# Substitutions in a minibinder against a phosphohydrolase

Target phosphohydrolase: MTFVLDDAIRIAREAHAGQVDKSGKPYIDHPLRVMARVQGTHAQMAAVLHDVIEDTAVTAEALRAQGCPENVVTAVVALSKLDGEAMPDYLSRVAADPIAVQVKRADIGDNTDPVRLAALDTGTQNRLREKYAEAIRLLDELTG

Starting minibinder: SEEAREALIRFLARLVVERAREEGVPYGFKAIRRFVNEFLRARGISLSRRTVNELTSRALALLMPGRPYPMDDDDDDD

Backbone model:
């Protein structure tokens, strides 16, 4: 049985069920938008799955057992931030994986969408803009 | 066993909820997960990432019954 993009989408929808974003909308919409920002089937799989290990009960082992390609699993693991992990350490790991880098840039693009940021309080907007500007600067340096 | 893990999650979730209410922890996934990790560390309990995430979700379900819970960001602890 061949693992296809629809399988990745199904896994992500099930894993994120009951979760909402800061604006109260279904959280699954974020991974789906990130998927739409990347090119290539394996990058799209990694994009839609990019938060399932970090934010749900899904494990790398479970993805493998369902037939998820190893390069996709590796990218999702790289994208899964560890508790308390410093941003430079996290982004160094992401920058070492070509799929993870593309997904992370798309992820930042979605998180900094002006319309969606404007729905948050001003303090949160400013903090997130600063955080993601620093993240892009580090990624540019690491991939440079 | 999965049964023992589920029983442990159910037990710990009730304790976590009680303490999170007392301490006024914001009801976001990452804020509650950070609180869960601190709660476990203080008691010498080590659980897998999967189990911590499930415990966090269970605690949020109890704190916000019948409602979906927000996914906050890592840097929003205050």
């Amino acid at each position: 049985m061949t693992f296809v993009l629809d399988d990745a989408i199904r896994i992500a929808r099930e894993a994120h069920a009951g979760q909402v974003d800061k604006s109260g909308k279904p959280y699954i919409d974020h991974p789906l938008r990130v998927m739409a920002r990347v090119q290539g089937t394996h990058a799209q799989m990694a994009a839609v799955l990019h938060d399932v290990i970090e934010d749900t009960a899904v494990t790398a082992e479970a993805l493998r057992a369902q037939g998820c390609p190893e390069n996709v699993v590796t990218a999702v693991v790289a994208l899964s931030k560890l508790d308390g992990e410093a941003m430079p350490d996290y982004l160094s790991r992401v920058a070492a994986d070509p799929i993870a880098v593309q997904v992370k840039r798309a992820d930042i693009g979605d998180n900094t969408d002006p319309v969606r940021l404007a729905a948050l309080d001003t303090g949160t907007q400013n903090r997130l803009r600063e955080k993601y500007a620093e993240a892009i600067r580090l990624l540019d340096e690491l991939t440079g | 066993s999965e049964e023992a893990r589920e029983a442990l999650i159910r037990f710990l979730a009730r304790l976590v909820v009680e303490r999170a209410r007392e301490e006024g922890v914001p009801y976001g996934f990452k804020a509650i997960r950070r609180f869960v990790n601190e709660f476990l560390r203080a008691r010498g309990i080590s659980l897998s990432r999967r189990t911590v995430n499930e415990l966090t979700s269970r605690a949020l379900a109890l704190l916000m019954p019948g409602r979906p819970y927000p996914m906050d960001d890592d840097d929003d602890d205050d």

All structures and effects on binding were computed, not measured in experiments.

## Step 1

Changing R to A at position 33, Y to W at 69 and D to E at 75 was predicted to weaken binding greatly. In the starting design, helical R33 hydrogen-bonded to the backbone of target E54 and formed a salt bridge with D55, neither of which an alanine side chain can do. Binder Y69 lay along target G18 to V20, and D75 paired with target K131. The variant had no reliable placement, leaving the cause uncertain, and the starting design remained the parent.

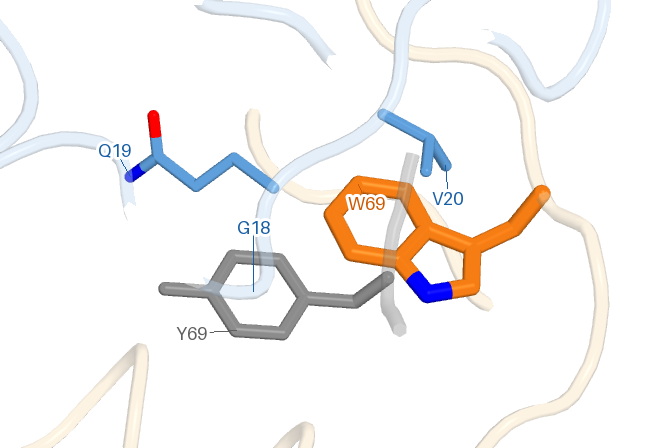
Y to W at position 69, overlaid on the parent's pose near target G18, Q19 and V20, with the old side chain gray, the new one orange and target residues blue. The close-ups each come from a single predicted structure, whose polar contacts are dashed; the text goes by what most predictions agree on, which may be fewer bonds.

## Step 2

A single substitution, D to G at position 75, was predicted to stabilize the complex. This tail residue gave up its salt bridge with target K131 and only grazed R127 and K131, while binder K30 lost its pairing with target E54. The contacts do not explain the gain, though glycine may have relieved crowded charges in the aspartate-rich tail. This variant became the parent.

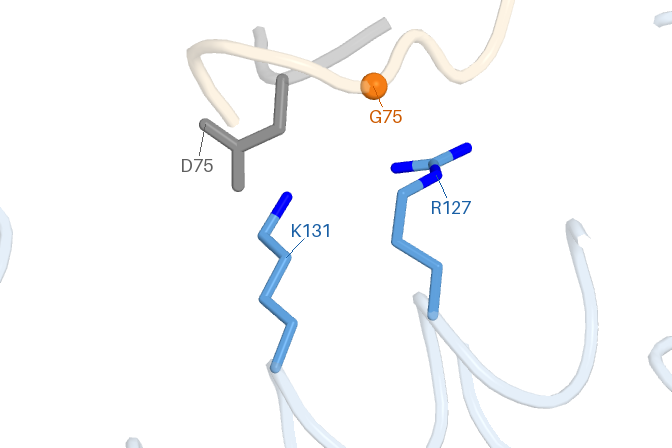
D to G at position 75, with target R127 and K131.

## Step 3

Substituting F to N at position 29, R to F at 49, P to F at 70 and G to Y at 75 was predicted to destabilize the complex. Binder residue 29 lost its packing against target D55, and residue 49 left target I53 for E14, A15, A57 and V58. Although F70 gained contact with target K22, the binder shifted, breaking R33's bond to the target E54 backbone and R50's packing on target A57 and T59. The parent was kept.

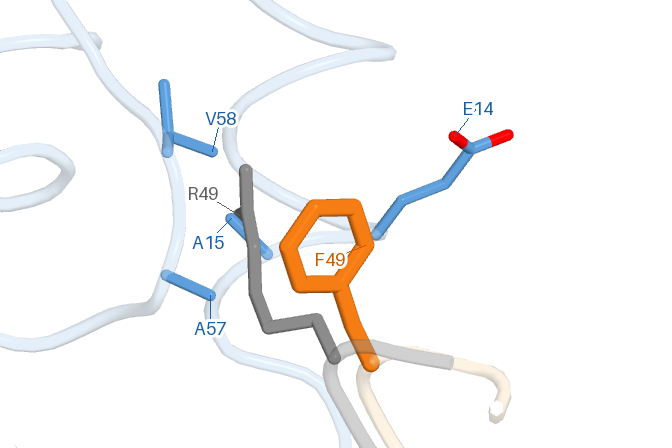
R to F at position 49, with the parent overlaid on the new pose, near target E14, A15, A57 and V58.

## Step 4

Together, R to K at position 33, N to D at 53 and D to E at 77 were predicted to weaken binding sharply. No dependable pose emerged, and the variant was dropped. In the parent, helical N53 hydrogen-bonded to the backbone of target I53, E54 and T56. Aspartate lacks the amide's hydrogen-bond donor and would bring negative charge to an acidic loop, a plausible but untested cause.

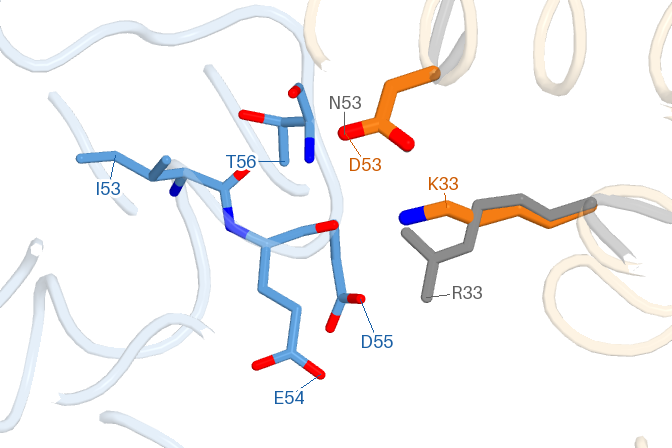
N to D at position 53 and R to K at 33, overlaid on the parent's pose near target I53, E54, D55 and T56.

## Step 5

Weaker binding was predicted for N to Y at position 37, P to L at 68 and D to K at 78. Y37 rested against target D83 without asparagine's hydrogen bond. L68 kept proline's contacts with target G18 and V20, but neighboring Y69 lost its hydrogen bond to target Q19. A new salt bridge from binder D77 to target K131 apparently did not compensate, so the parent stood.

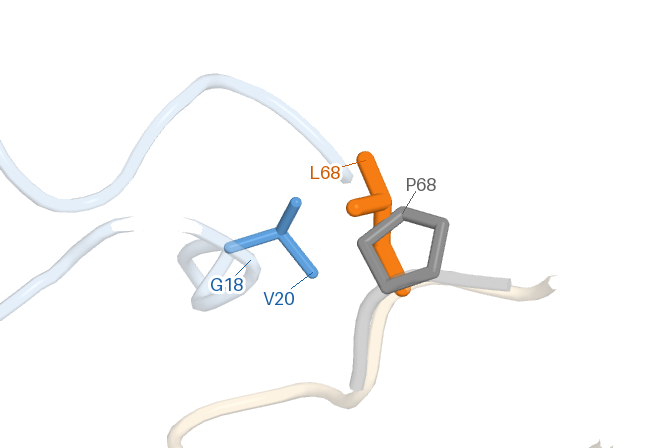
P to L at position 68, with target G18 and V20.

## Step 6

The combination of R to D at position 50, P to I at 68, D to N at 72 and D to T at 73 was predicted to destabilize the complex severely. It could not be placed reliably and was discarded. Binder R50 had lain against target A57 and T59, a reach that short aspartate may lack, and P68 may have shaped the loop facing target G18 and V20. The two replaced aspartates had made only glancing contacts.

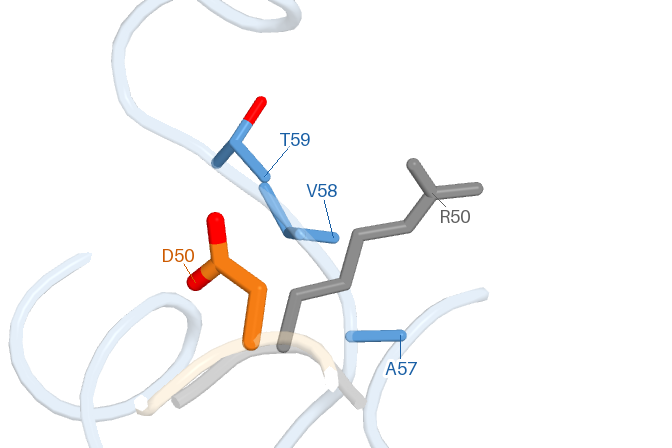
R to D at position 50, with target A57, V58 and T59.

## Step 7

Replacing R to M at position 49, S to I at 57 and P to V at 70 was predicted to strengthen binding. M49, in the third helix, retained contact with target I53 and added L82, both natural partners for a flexible nonpolar chain. V70 packed against target V20 and K22, whereas proline had only brushed that loop. Binder residue 57 made no lasting contact before or after. All three were carried forward, with their separate contributions unknown.

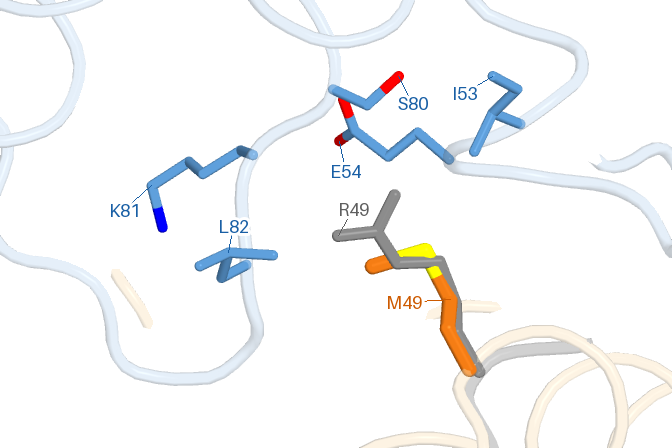
R to M at position 49, with target I53, E54, S80, K81 and L82.

## Step 8

With N to H at position 37, V to I at 70 and D to G at 76, the complex was predicted to be less stable. H37 touched target D83 but lost the hydrogen bond, as tyrosine had. I70 kept target K22 but lost V20, suggesting that the smaller valine fitted better. G76 scarcely reached target R127. The parent was retained.

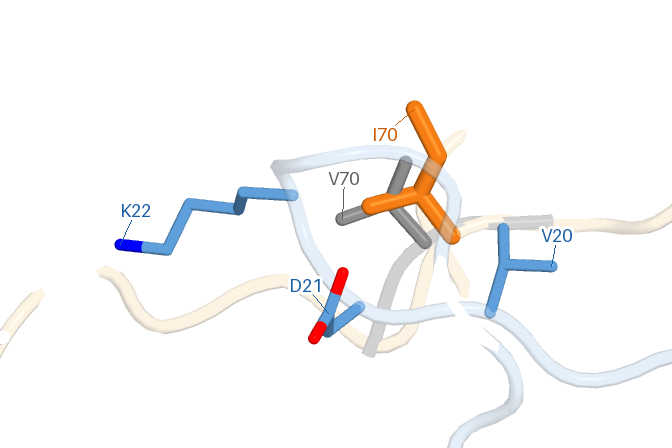
V to I at position 70, with target V20, D21 and K22.

## Step 9

Changing M to W at position 49, P to I at 68 and M to L at 71 was predicted to weaken binding drastically. Tryptophan may have been too bulky beside target I53 and L82, and P68 was again removed. Binder M71 had packed against target Q19, Y27 and D55. Without a trustworthy pose, no one substitution could be blamed, and none was kept.

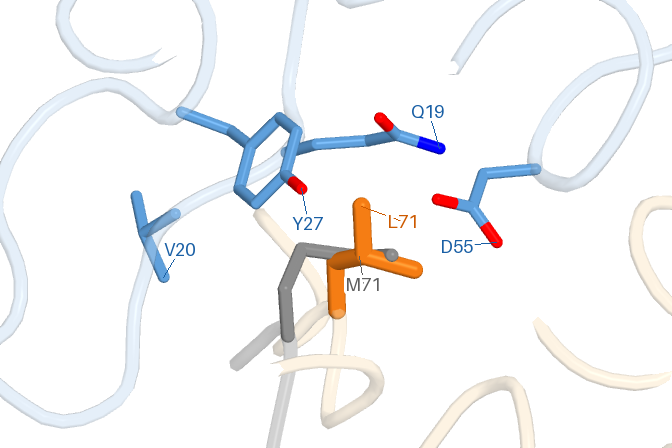
M to L at position 71, with target Q19, V20, Y27 and D55.

## Step 10

A large loss of stability was predicted for F to H at position 29, R to S at 33 and R to Q at 50. These replaced binder F29 and R33, which both engaged target D55, and R50, which covered target A57 and T59. Removing two positive charges near an acidic loop probably contributed, although the variant gave no reliable structure to inspect. The parent was unchanged.

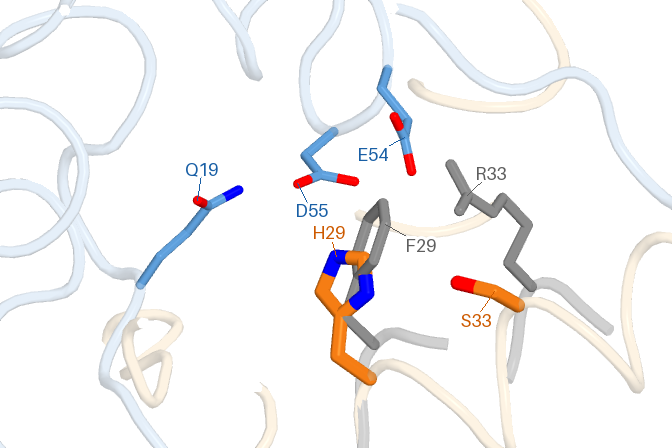
F to H at position 29 and R to S at 33, overlaid on the parent's pose near target Q19, E54 and D55.

## Step 11

On its own, R to Y at position 33 was predicted to destabilize the complex greatly. The binder no longer had a well-defined pose, and this time one substitution was responsible. A rigid, neutral ring presumably could not stand in for the long, positive chain that reached the backbone of target E54 and the carboxylate of D55. R33 was retained.

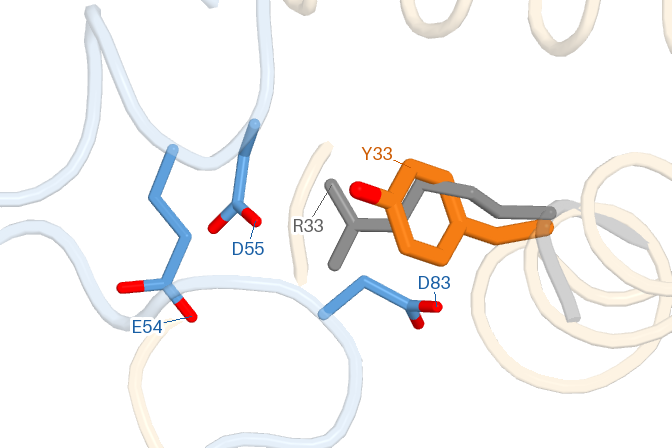
R to Y at position 33, overlaid on the parent's pose near target E54, D55 and D83.

## Step 12

Substituting N to H at position 53, P to I at 68 and V to L at 70 was predicted to weaken binding substantially. Histidine may not have fitted where asparagine bonded to the backbone of target I53, E54 and T56. However, isoleucine at binder position 68 had now appeared in three variants with no reliable pose, making it another suspect. The parent stood.

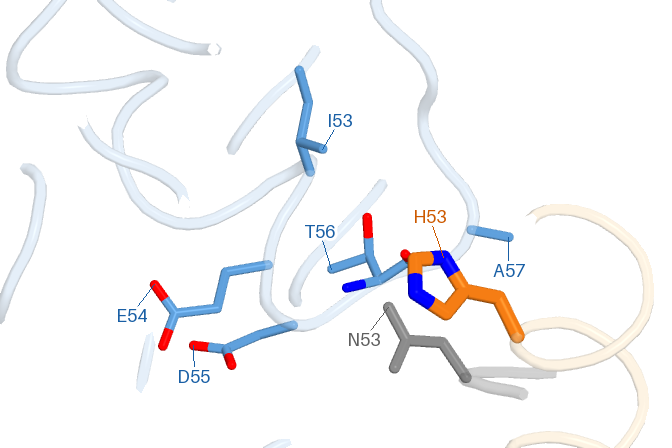
N to H at position 53, with target I53, E54, D55, T56 and A57.

## Step 13

The set P to S at position 26, T to S at 51 and M to L at 71 was predicted to stabilize the complex. Neither serine made steady contact with the target. L71 preserved methionine's packing on target Q19, Y27 and D55 and its backbone bond to V20, so leucine alone was unlikely to explain step 9. Next door, binder D72 gained packing on target D21 and a bond to the K22 backbone, while D73 lost a salt bridge with target R127. The loop may have seated more closely, and this variant became the parent.

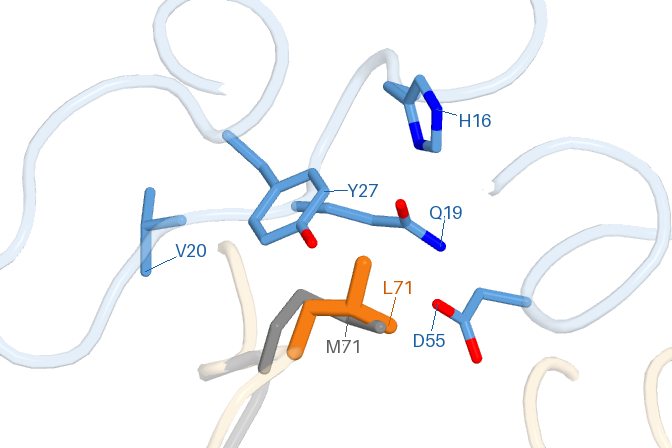
M to L at position 71, with target H16, Q19, V20, Y27 and D55.

## Step 14

Stronger binding was predicted for R to E at position 10, E to R at 22, R to E at 67 and D to W at 78. The three charge reversals involved no steady target contacts. At the binder's C-terminus, W78 packed against target Y90 and K131, where aspartate had found no lasting partner. An indole suits both an aromatic ring and lysine's hydrocarbon stem, making it a likely contributor, though it was not tested alone. All four passed into the new parent.

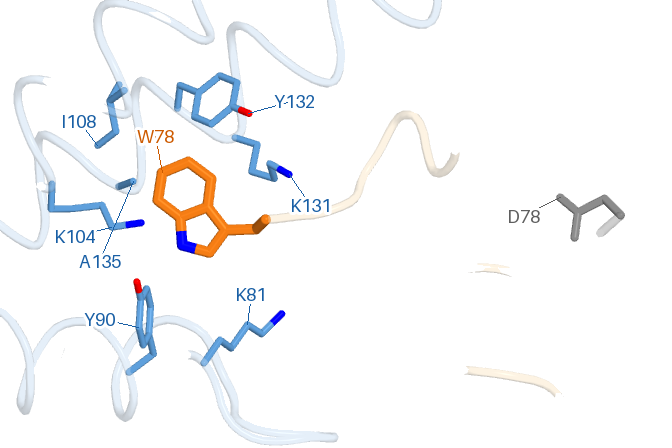
D to W at position 78, with the parent overlaid on the new pose, near target residues including Y90, K131 and Y132.

## Step 15

Changing R to K at position 33, L to K at 71, D to E at 72 and W to D at 78 was predicted to destabilize the complex markedly. The binder shifted, and K33 kept the bond to the target E54 backbone but not the D55 salt bridge. K71 paired with target D55 instead and hydrogen-bonded to Y27, but left Q19. E72 lost aspartate's contacts with target D21, K22 and Y27, and D78 lost tryptophan's packing. The parent was kept.

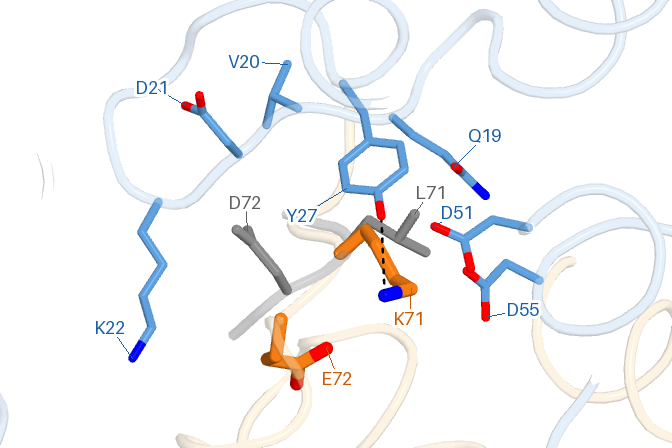
L to K at position 71 and D to E at 72, with target residues including Q19, D21, K22, Y27 and D55.

## Step 16

The substitutions E to A at position 3, R to K at 33, L to I at 71 and W to D at 78 were predicted to leave binding essentially unchanged. Binder residue 3 made no steady contact, and I71 reproduced leucine's contacts. In a shifted pose, R33's salt bridge, W78's packing and D72's bonds to target K22 were lost, perhaps offset by binder V70 and D73 engaging K22. Since K33 and D78 were tolerated here, the loss in step 15 more likely arose from K71 or E72. The parent remained.

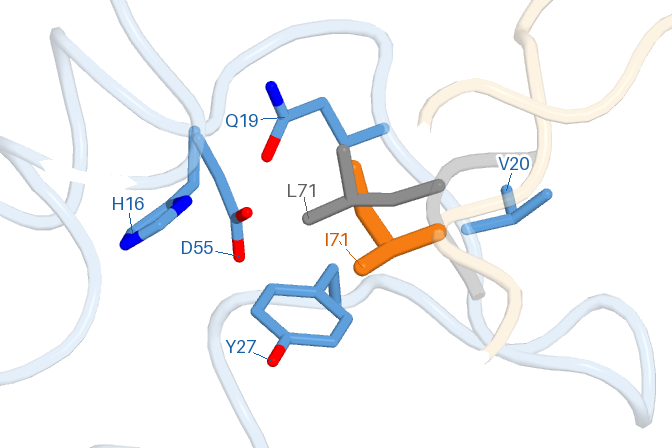
L to I at position 71, with target H16, Q19, V20, Y27 and D55.

## The resulting design

The best design came from step 14, accumulated the substitutions of steps 2, 7, 13 and 14, and was predicted to bind far more strongly than the starting minibinder.

Final sequence: SEEAREALIEFLARLVVERARREGVSYGFKAIRRFVNEFLRARGISLSMRSVNELTIRALALLMPGEPYVLDDDGDDW

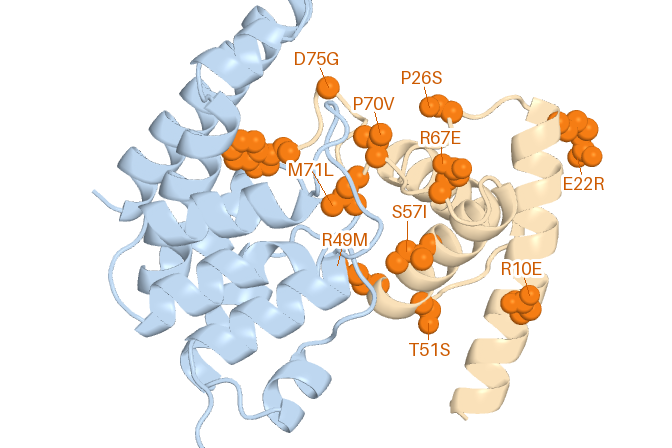
The final complex, with the target pale blue, the binder pale orange and side chains that differ from the start as orange spheres.

## What the target wants from a binder

At the acidic loop from target I53 to T56, the predictions favored a long, positive side chain at binder position 33 and a neutral amide at 53. Arginine served at 33 and lysine was tolerated once, whereas tyrosine alone was highly disruptive. Around these, the favored designs had F29 against target D55, nonpolar M49 against target I53 and L82, R50 over target A57 and T59, and N37 hydrogen-bonded to target D83.

Along target G18 to K22, the predictions favored backbone pairing through binder Y69, L71 and D72, with proline at 68, a compact valine at 70 and an aliphatic residue at 71. In the tail, glycine was preferred to aspartate at 75, and tryptophan at 78 offered useful but apparently dispensable packing on target Y90 and K131.

Variants with rings at 37 or 49, replacements at 29, 50, 53 or 68, or lysine at 71 were all predicted to bind less well, though each carried other substitutions. An added salt bridge did not by itself signal a better design.